# Shaping a helical minibinder against a DUF2993 protein

A leucine surrounded by binder side chains marks the largely nonpolar site on the target, a bacterial DUF2993 domain-containing protein.

Target sequence: MGANSPDLGNQALSKVVEIGITSQLDVVEEIDVDLRTNPGNLVRGKVDSIEISGKGLVVKQDLRMETIQINTNQVSIDPLSALFGNIELTHPTDAEARIVLTETDINRAFSSDYMYGKLHGLKMDVDGQPVTIDIQEANLALPGENKFAIAATFLMRESNEVKKMSATAIPLIHDDGNQISLEILAAEGEGLTLKLVMVIFEQLTALLDLRNFNIPGVSLKLRQLEAQAGRLVIHANSQIEKMPSM

Starting minibinder: SIEKIIKGKIKMNEVLSDVVEEILDDDDDDEEKKLYAYMITVLATLFFNFFVYIFNVDDDDDEKKKKKKQ

The predicted pose of the binder on its target:
């Protein structure tokens, strides 16, 4: 077995990646992991690539992705350090991700426990007056042409008034891939201010804020957002310079 | 959740035990095979921990983890 069975290493590592991912998921409709290496590279601490394909992945009960595809370049650790129990990357690992969210997936997330705290008790200062907002209902539509269309019902707690709004916006990648900003094309609603519209949209797009997943040694950047009819396609890049401490 | 991570670690260890046993054979004291099995174990543990960490979307111990809206 000097030229060991490369299928064993690929199969074991691919299965472990799959187990790690699915351990964090409530539902997995499909998952496929294709990790490629060979015995020569592996004893030198090298994995040539990892490809992950998933469909219907659900976290936290209600946060669903229609599809996800992740691809990496070579992962390389120092094998001498590994023999002494130390895991050190010899060069950064680059990864790219493509995520698809359907309109249904996004609206399901708005009703989730995860989003509840982001949509209730929103505090802001409007013209020198404190305002507290509860977003009671929200619906996001993806009409195509890279647009978000939203309709929301919100309670202004101080006046006990319930108001409605609708707005159309174009999502823009801001801050070198760290944030989403919105260009408002149209907005309607009684008592509507630009600040209120922006706060509501910001909370509704919090799912796309990759800074929530920043980890020491790992950077995440949004490369592209495509708001297609009925679905949102997200492209992100990552560079892993050192493994996160566990 | 902690329970899911523990179950995943158990499954990972079962996979690793089976593969290591298959690689090493009862009569095989090949140093190259020993290094291969060790590196599989190291990289498997690394990848498990990494992907568990990355797919942990936000905090699961939110005050509302009872999921009353479900």
């Amino acid at each position: 077995m000097g030229a060991n069975s490369p299928d064993l290493g690929n199969q074991a590592l691919s299965k472990v990646v799959e187990i790690g991912i699915t351990s964090q998921l409530d539902v997995v409709e499909e998952i496929d992991v294709d990790l490629r290496t060979n015995p020569g590279n592996l004893v030198r601490g090298k994995v040539d690539s990892i490809e992950i394909s998933g469909k219907g992945l659900v976290v936290k009960q209600d946060l669903r992705m229609e599809t996800i595809q992740i691809n990496t370049n070579q992962v390389s650790i120092d094998p001498l350090s590994a023999l002494f129990g130390n895991i050190e990357l010899t060069h950064p690992t680059d990864a790219e991700a493509r995520i698809v969210l359907t309109e249904t997936d996004i609206n399901r997330a708005f009703s989730s426990d995860y989003m509840y705290g982001k949509l209730h008790g929103l505090k802001m200062d409007v013209d020198g007056q404190p305002v507290t907002i509860d977003i009671q209902e929200a619906n996001l539509a993806l009409p195509g042409e890279n647009k978000f269309a939203i309709a929301a019902t919100f309670l202004m707690r101080e006046s006990n008034e319930v108001k409605k709004m609708s707005a159309t916006a174009i999502p823009l990648i801001h801050d070198d891939g760290n944030q989403i900003s919105l260009e408002i094309l149209a907005a309607e609603g009684e008592g509507l201010t630009l600040k209120l519209v922006m706060v509501i949209f910001e909370q509704l797009t919090a799912l796309l804020d990759l800074r929530n997943f920043n980890i020491p040694g790992v950077s995440l950047k949004l490369r592209q957002l495509e708001a297609q009819a009925g679905r949102l396609v997200i492209h992100a890049n990552s560079q892993i310079e050192k493994m996160p401490s566990m | 959740s902690i329970e899911k991570i523990i179950k995943g670690k158990i499954k990972m260890n079962e996979v690793l035990s089976d593969v290591v046993e298959e690689i090493l054979d009862d009569d095989d004291d090949d140093e190259e095979k020993k290094l291969y099995a060790y590196m599989i174990t190291v990289l498997a543990t690394l990848f498990f921990n990494f992907f568990v960490y990355i797919f942990n979307v936000d905090d699961d111990d939110d005050e509302k983890k009872k999921k009353k809206k479900q």

That leucine, target Leu42, meets the second helix of the 70-residue binder, while the first helix lies alongside target residues 8 to 23. All structures here are modelled, so every effect on binding is a prediction, not a measurement. Each step makes substitutions in the working design, the best binder so far, and is judged against it.

## The first helix and the aromatic core

The first step puts alanine in place of Gly8, which grazes target Ile19, and isoleucine in place of Lys64, a tail residue without stable contact. The modelled interface improves, and both substitutions are kept. Ala8 only brushes target Ile19 and Ser23, so alanine may help by steadying the helix, although its effect is not isolated.

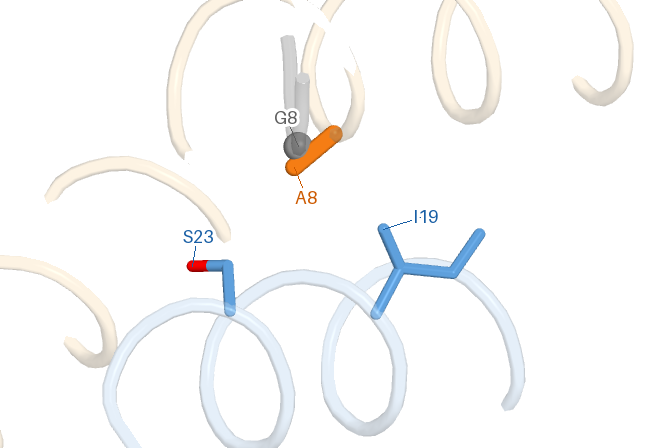
Alanine in place of Gly8 beside target Ile19 and Ser23, with the old residue gray, the new orange and the target blue. Dashes in these pictures mark polar contacts in a single prediction; the text follows the consensus of the predictions, so the two can differ.

Next come tryptophan in place of Ala8, at the interface's edge, and threonine in place of Phe51, which rests against target Val17, Ile21 and Ile52. Predicted binding diminishes sharply, and the variant cannot be placed reliably. Crowding at position 8 or lost nonpolar bulk at 51 could be responsible.

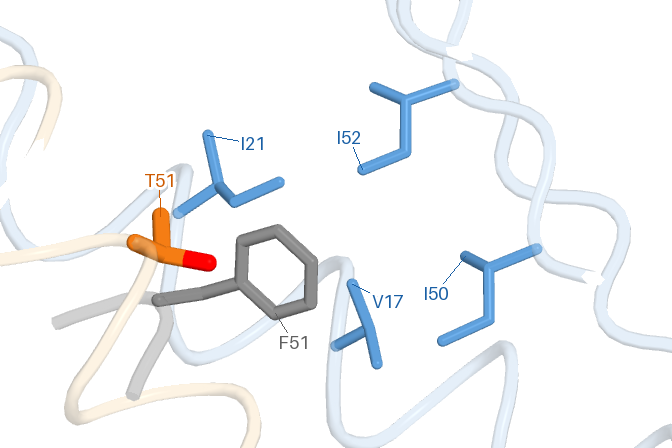
Threonine in place of Phe51, overlaid on the earlier pose, with target Val17, Ile21, Ile50 and Ile52.

Binder Phe47 sits among target Val17, Leu35, Val47, Ile50 and Val75. With tyrosine in place of Phe47 and phenylalanine in place of the noncontacting Glu63, the modelled interface deteriorates. The binder shifts, and Tyr47 loses target Val17 and Leu35, perhaps because a hydroxyl is costly to bury in this greasy pocket.

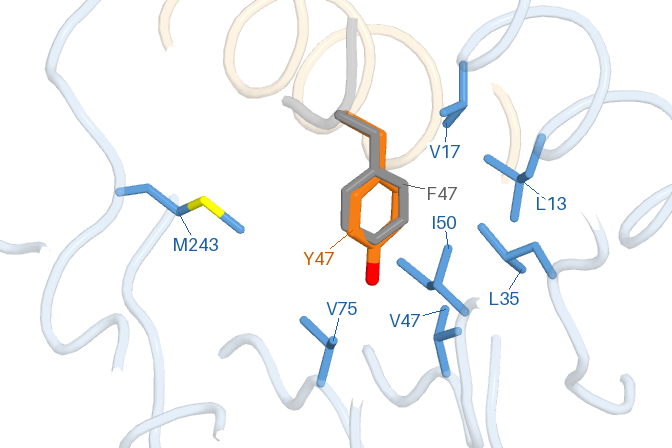
Tyrosine in place of Phe47 among target Val17, Leu35, Val47, Ile50 and Val75.

## Along the second helix

Binder Tyr36 now hydrogen-bonds to the backbone of target Ser5 and covers target Pro39, Leu42 and Val43. This step combines isoleucine in place of Tyr36, valine in place of Ala44, which faces target Val16, and glutamine in place of the free Lys68. The modelled interface deteriorates severely, leaving no dependable arrangement. Valine may be too bulky for its position, though the lost tyrosine could also matter.

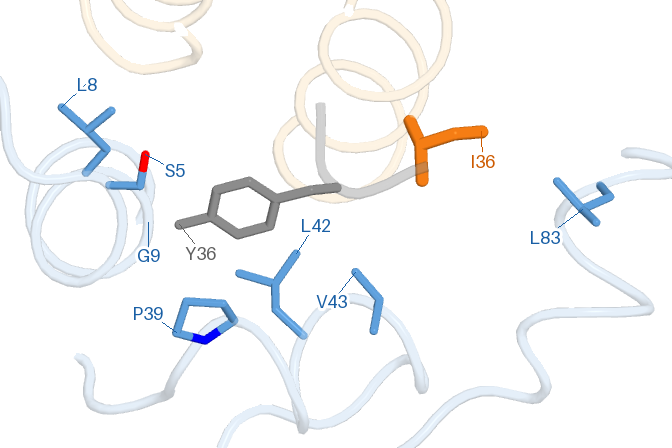
Isoleucine in place of Tyr36, overlaid on the earlier pose, with target Ser5, Pro39, Leu42 and Val43.

Leucine in place of Lys4, which hydrogen-bonds to the backbone of target Leu25, accompanies isoleucine in place of the pocket residue Phe47. The pair is predicted to diminish binding greatly. In a shifted pose, Leu4 lacks the hydrogen bond, and Ile47 meets only target Val16 and Val17, apparently too short to fill the pocket.

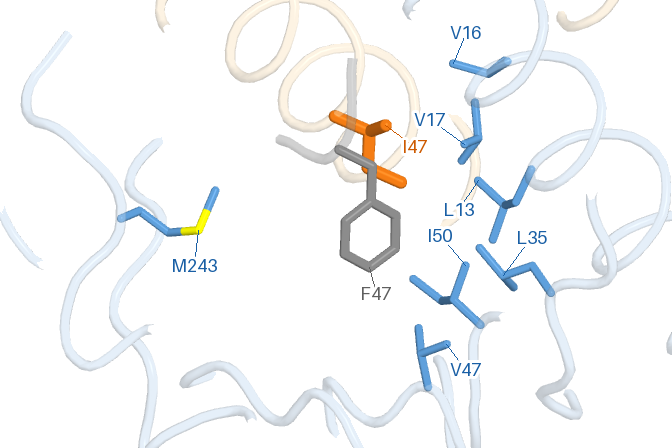
Isoleucine in place of Phe47 near target Val16, Val17, Leu35 and Ile50.

The following step sets asparagine in place of Glu22, which leans on target Leu8, and asparagine in place of Tyr36, over the target's Leu42 patch. Predicted binding diminishes. Both asparagines scarcely reach the old partners, and the bond to target Ser5 disappears, suggesting that one or both are too short.

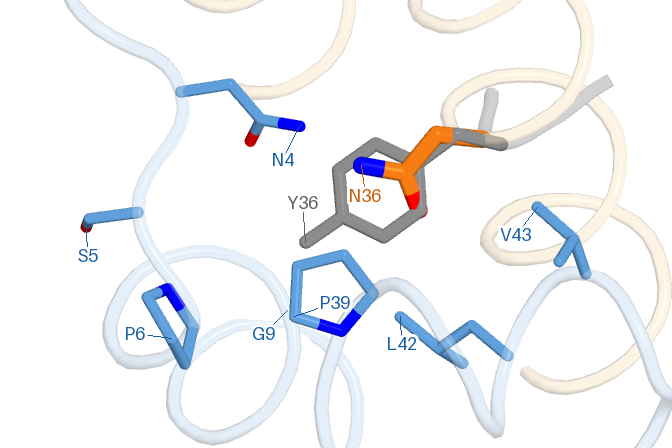
Asparagine in place of Tyr36 near target Ser5, Pro39, Leu42 and Val43.

Binder Phe48 lies across target Val16 and Gly20. Threonine in place of Phe48, with serine in place of Lys68 in the tail, makes the modelled interface deteriorate steeply. No trustworthy pose emerges. Glycine leaves a hollow on a helix, which a flat ring probably covers much better than a small polar side chain.

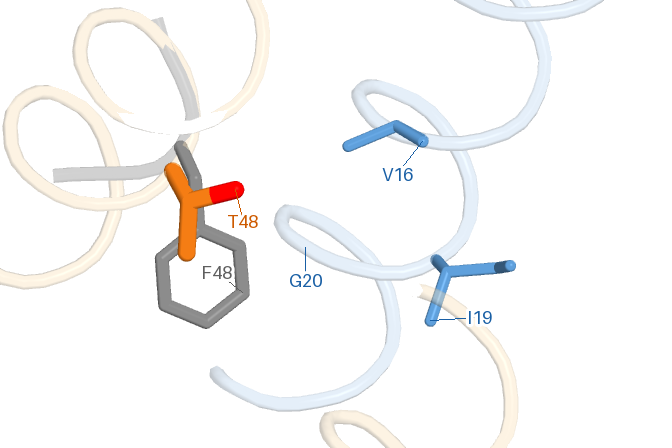
Threonine in place of Phe48 opposite target Val16, Ile19 and Gly20.

## The rim and the target's N-terminal helix

Binder Tyr38 touches target Leu83 and hydrogen-bonds to the backbone of target Ala82. Methionine in place of Tyr38 is paired with glutamine in place of Tyr36, beside target Leu42. Predicted binding is essentially unchanged, and the working design stays as it is. Met38 retains target Leu83 and Gln36 retains target Pro39, so neither tyrosine's hydrogen bond appears indispensable.

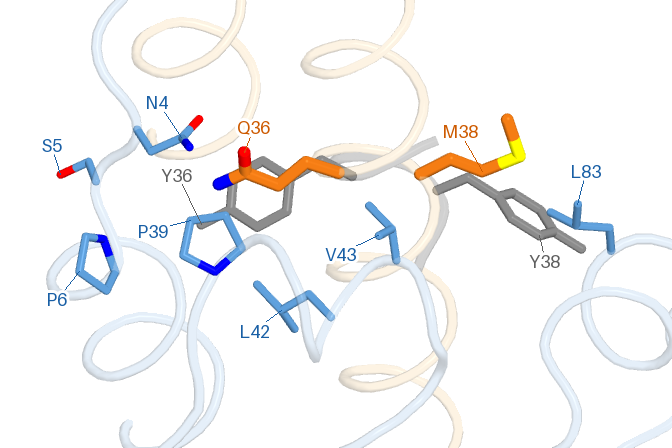
Glutamine in place of Tyr36 and methionine in place of Tyr38, with target Pro39, Leu42 and Leu83.

Serine in place of Ala8, near target Ile19 and Ser23, comes with glutamine in place of Glu22, against target Leu8, and glutamate in place of the noncontacting Lys66. Here the modelled interface deteriorates. The contacts are unchanged and do not explain why; serine's lower helix propensity or the altered charges might.

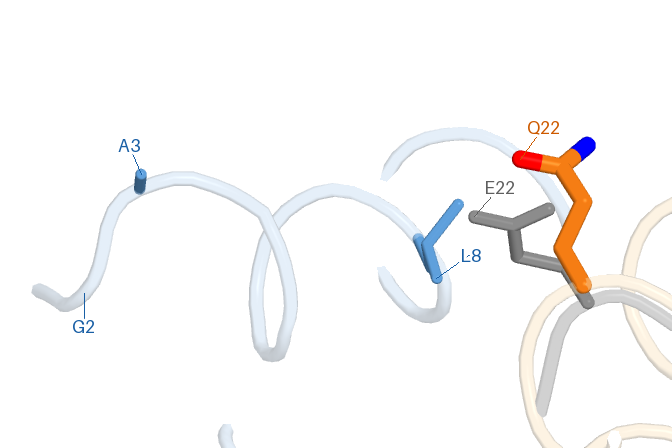
Glutamine in place of Glu22 near target Gly2, Ala3 and Leu8.

Another step introduces glutamine in place of Leu16, which skims target Val16, phenylalanine in place of Tyr36, by target Leu42, and leucine in place of Tyr38, by target Leu83. Together they are predicted to diminish binding drastically, and the binder's placement becomes uncertain. Since both tyrosines can be replaced without evident cost, suspicion falls on polar Gln16, which may disturb nonpolar packing.

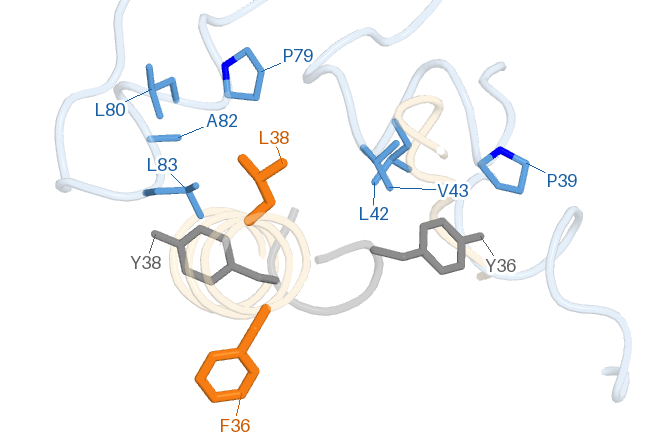
Phenylalanine in place of Tyr36 and leucine in place of Tyr38, overlaid on the earlier pose, with target Pro39, Leu42 and Leu83.

Binder Ala44 meets target Val16, and binder Val52 meets target Gly20 and Gln24. With tyrosine in place of Ala44, asparagine in place of Val52 and asparagine in place of the tail's Lys66, the modelled interface deteriorates greatly. The complex has no credible arrangement. A ring at 44 may wedge the helices apart, while Asn52 brings an amide to a packed surface.

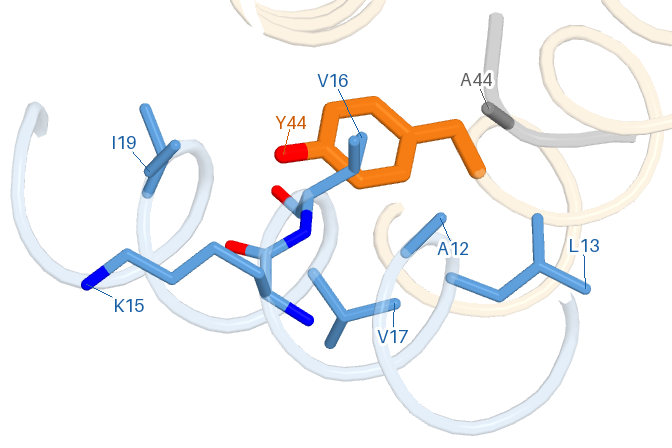
Tyrosine in place of Ala44, overlaid on the earlier pose, with target Ala12, Leu13 and Val16.

## The centre of the site

Isoleucine in place of Leu43, which contacts target Leu42 and Ile77, is tried with lysine in place of Asp25, which has no lasting target partner. The step is predicted to boost binding, and both substitutions enter the working design. Ile43 keeps target Leu42 and trades target Ile77 for Leu13. Its branching may fit better, although the charge reversal at 25 could also contribute.

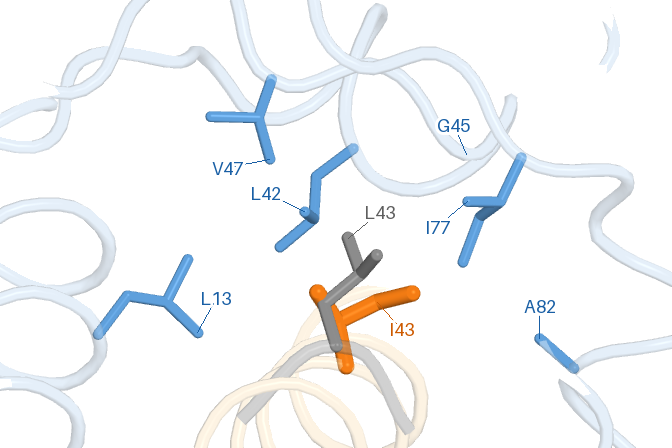
Isoleucine in place of Leu43 among target Leu13, Leu42 and Ile77.

Binder Tyr36 now bonds to the backbone of target Gly9 and touches target Pro39 and Leu42, while Phe47 occupies its pocket. Given tryptophan in place of Tyr36 and tryptophan in place of Phe47, predicted binding diminishes. Trp36 moves to target Ser5 and Pro6. Trp47 hydrogen-bonds to the backbone of target Leu42 but leaves target Val17 and Ile50. The binder shifts, suggesting that the larger rings gain contacts at the expense of overall fit.

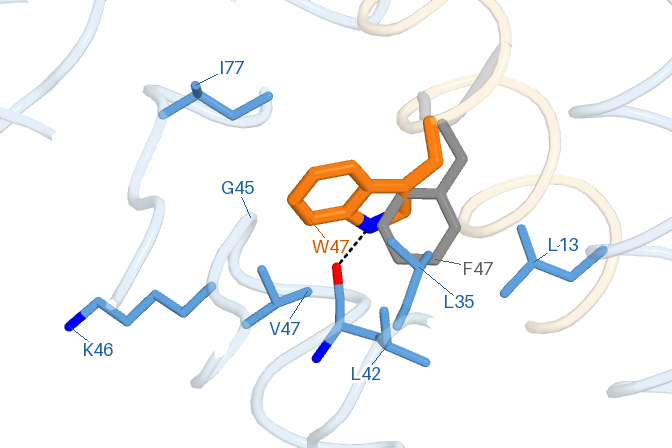
Tryptophan in place of Phe47, with the old binder overlaid on the new pose, near target Leu35, Leu42, Val47 and Ile77.

## Toward the target's C-terminal segment

Binder Ile40 touches target Gly9 and Leu42, Ala44 touches target Val16, and Leu46 touches target Ile87. This step puts leucine in place of Ile40, glycine in place of Ala44 and tyrosine in place of Leu46. The modelled interface improves, and all three are carried forward. Tyr46 adds target Met243 and Met246 and a hydrogen bond to the backbone of target Pro244. Leu40 gains target Leu13, and Gly44 only skirts target Leu13 and Val16. Tyrosine's reach and the room left by glycine plausibly help, but neither is tested alone.

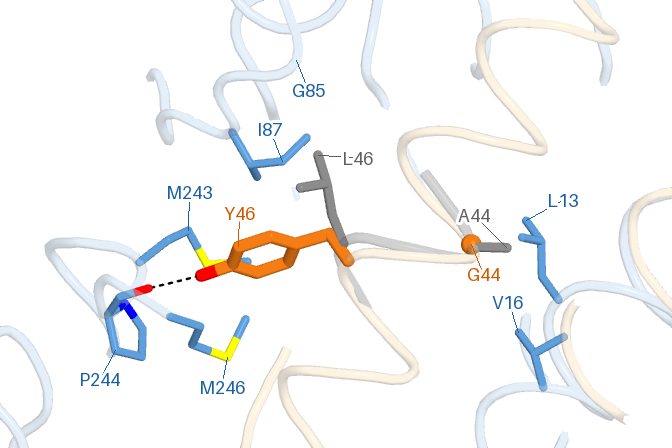
Tyrosine in place of Leu46 and glycine in place of Ala44, with target Val16, Ile87, Met243, Pro244 and Met246.

Leucine in place of Tyr53, which lies against target Ile215, Pro244 and Met246, joins two substitutions at noncontacting positions: phenylalanine in place of Asp58 and leucine in place of Lys68. The modelled interface holds about level, so none is adopted. Leu53 loses target Met246 while Phe58 finds target Val59, changes that may cancel.

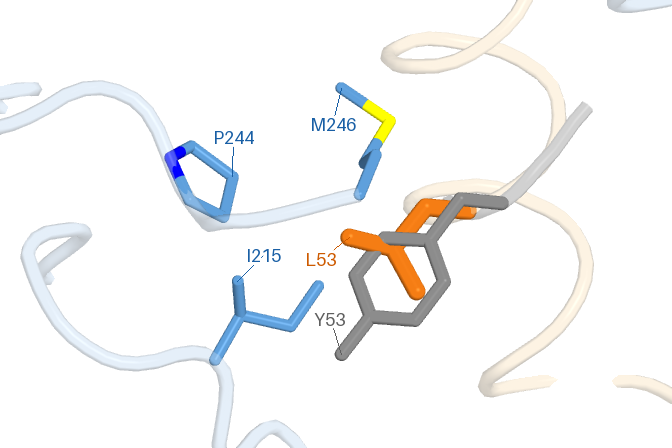
Leucine in place of Tyr53 beside target Ile215, Pro244 and Met246.

## The interface as a whole

The best design carries Ala8, Lys25, Leu40, Ile43, Gly44, Tyr46 and Ile64, and its confidently modelled interface is greatly improved over the start.

Final sequence: SIEKIIKAKIKMNEVLSDVVEEILKDDDDDEEKKLYAYMLTVIGTYFFNFFVYIFNVDDDDDEIKKKKKQ

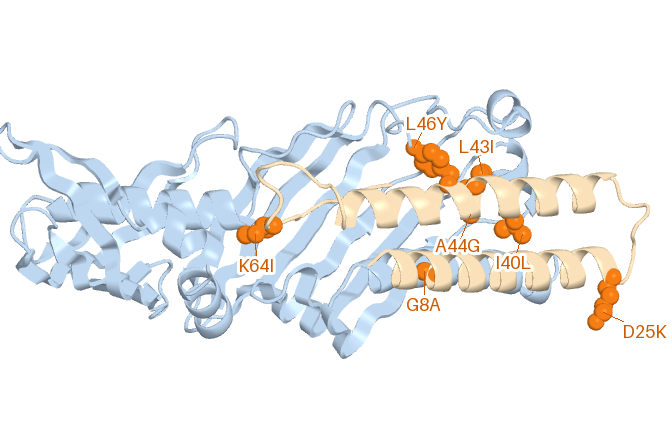
The final complex, with the target pale blue, the binder pale orange and side chains that differ from the start as orange spheres.

The predictions favor a binder whose second helix carries the interface on a broad nonpolar face. Phe47 fills the pocket formed by target Leu35, Val47, Ile50 and Val75, Phe48 covers target Val16 and Gly20, and Phe51 meets target Val17, Ile21 and Ile52. Binder Met39, Leu40 and Ile43 gather around target Leu42, and Tyr46 offers both a ring and a hydrogen bond to the target's C-terminal segment. The favored designs also keep alanine at binder position 8, glycine or alanine at 44, and nonpolar residues at 16 and 52. Positions 36, 38 and 53 tolerate some variation.

Because every step combines substitutions, the cautions remain inferences. The predictions argue against bulk at binder positions 8 and 44, polar side chains at 16, 48, 51 and 52, and a shorter, larger or hydroxylated replacement for Phe47.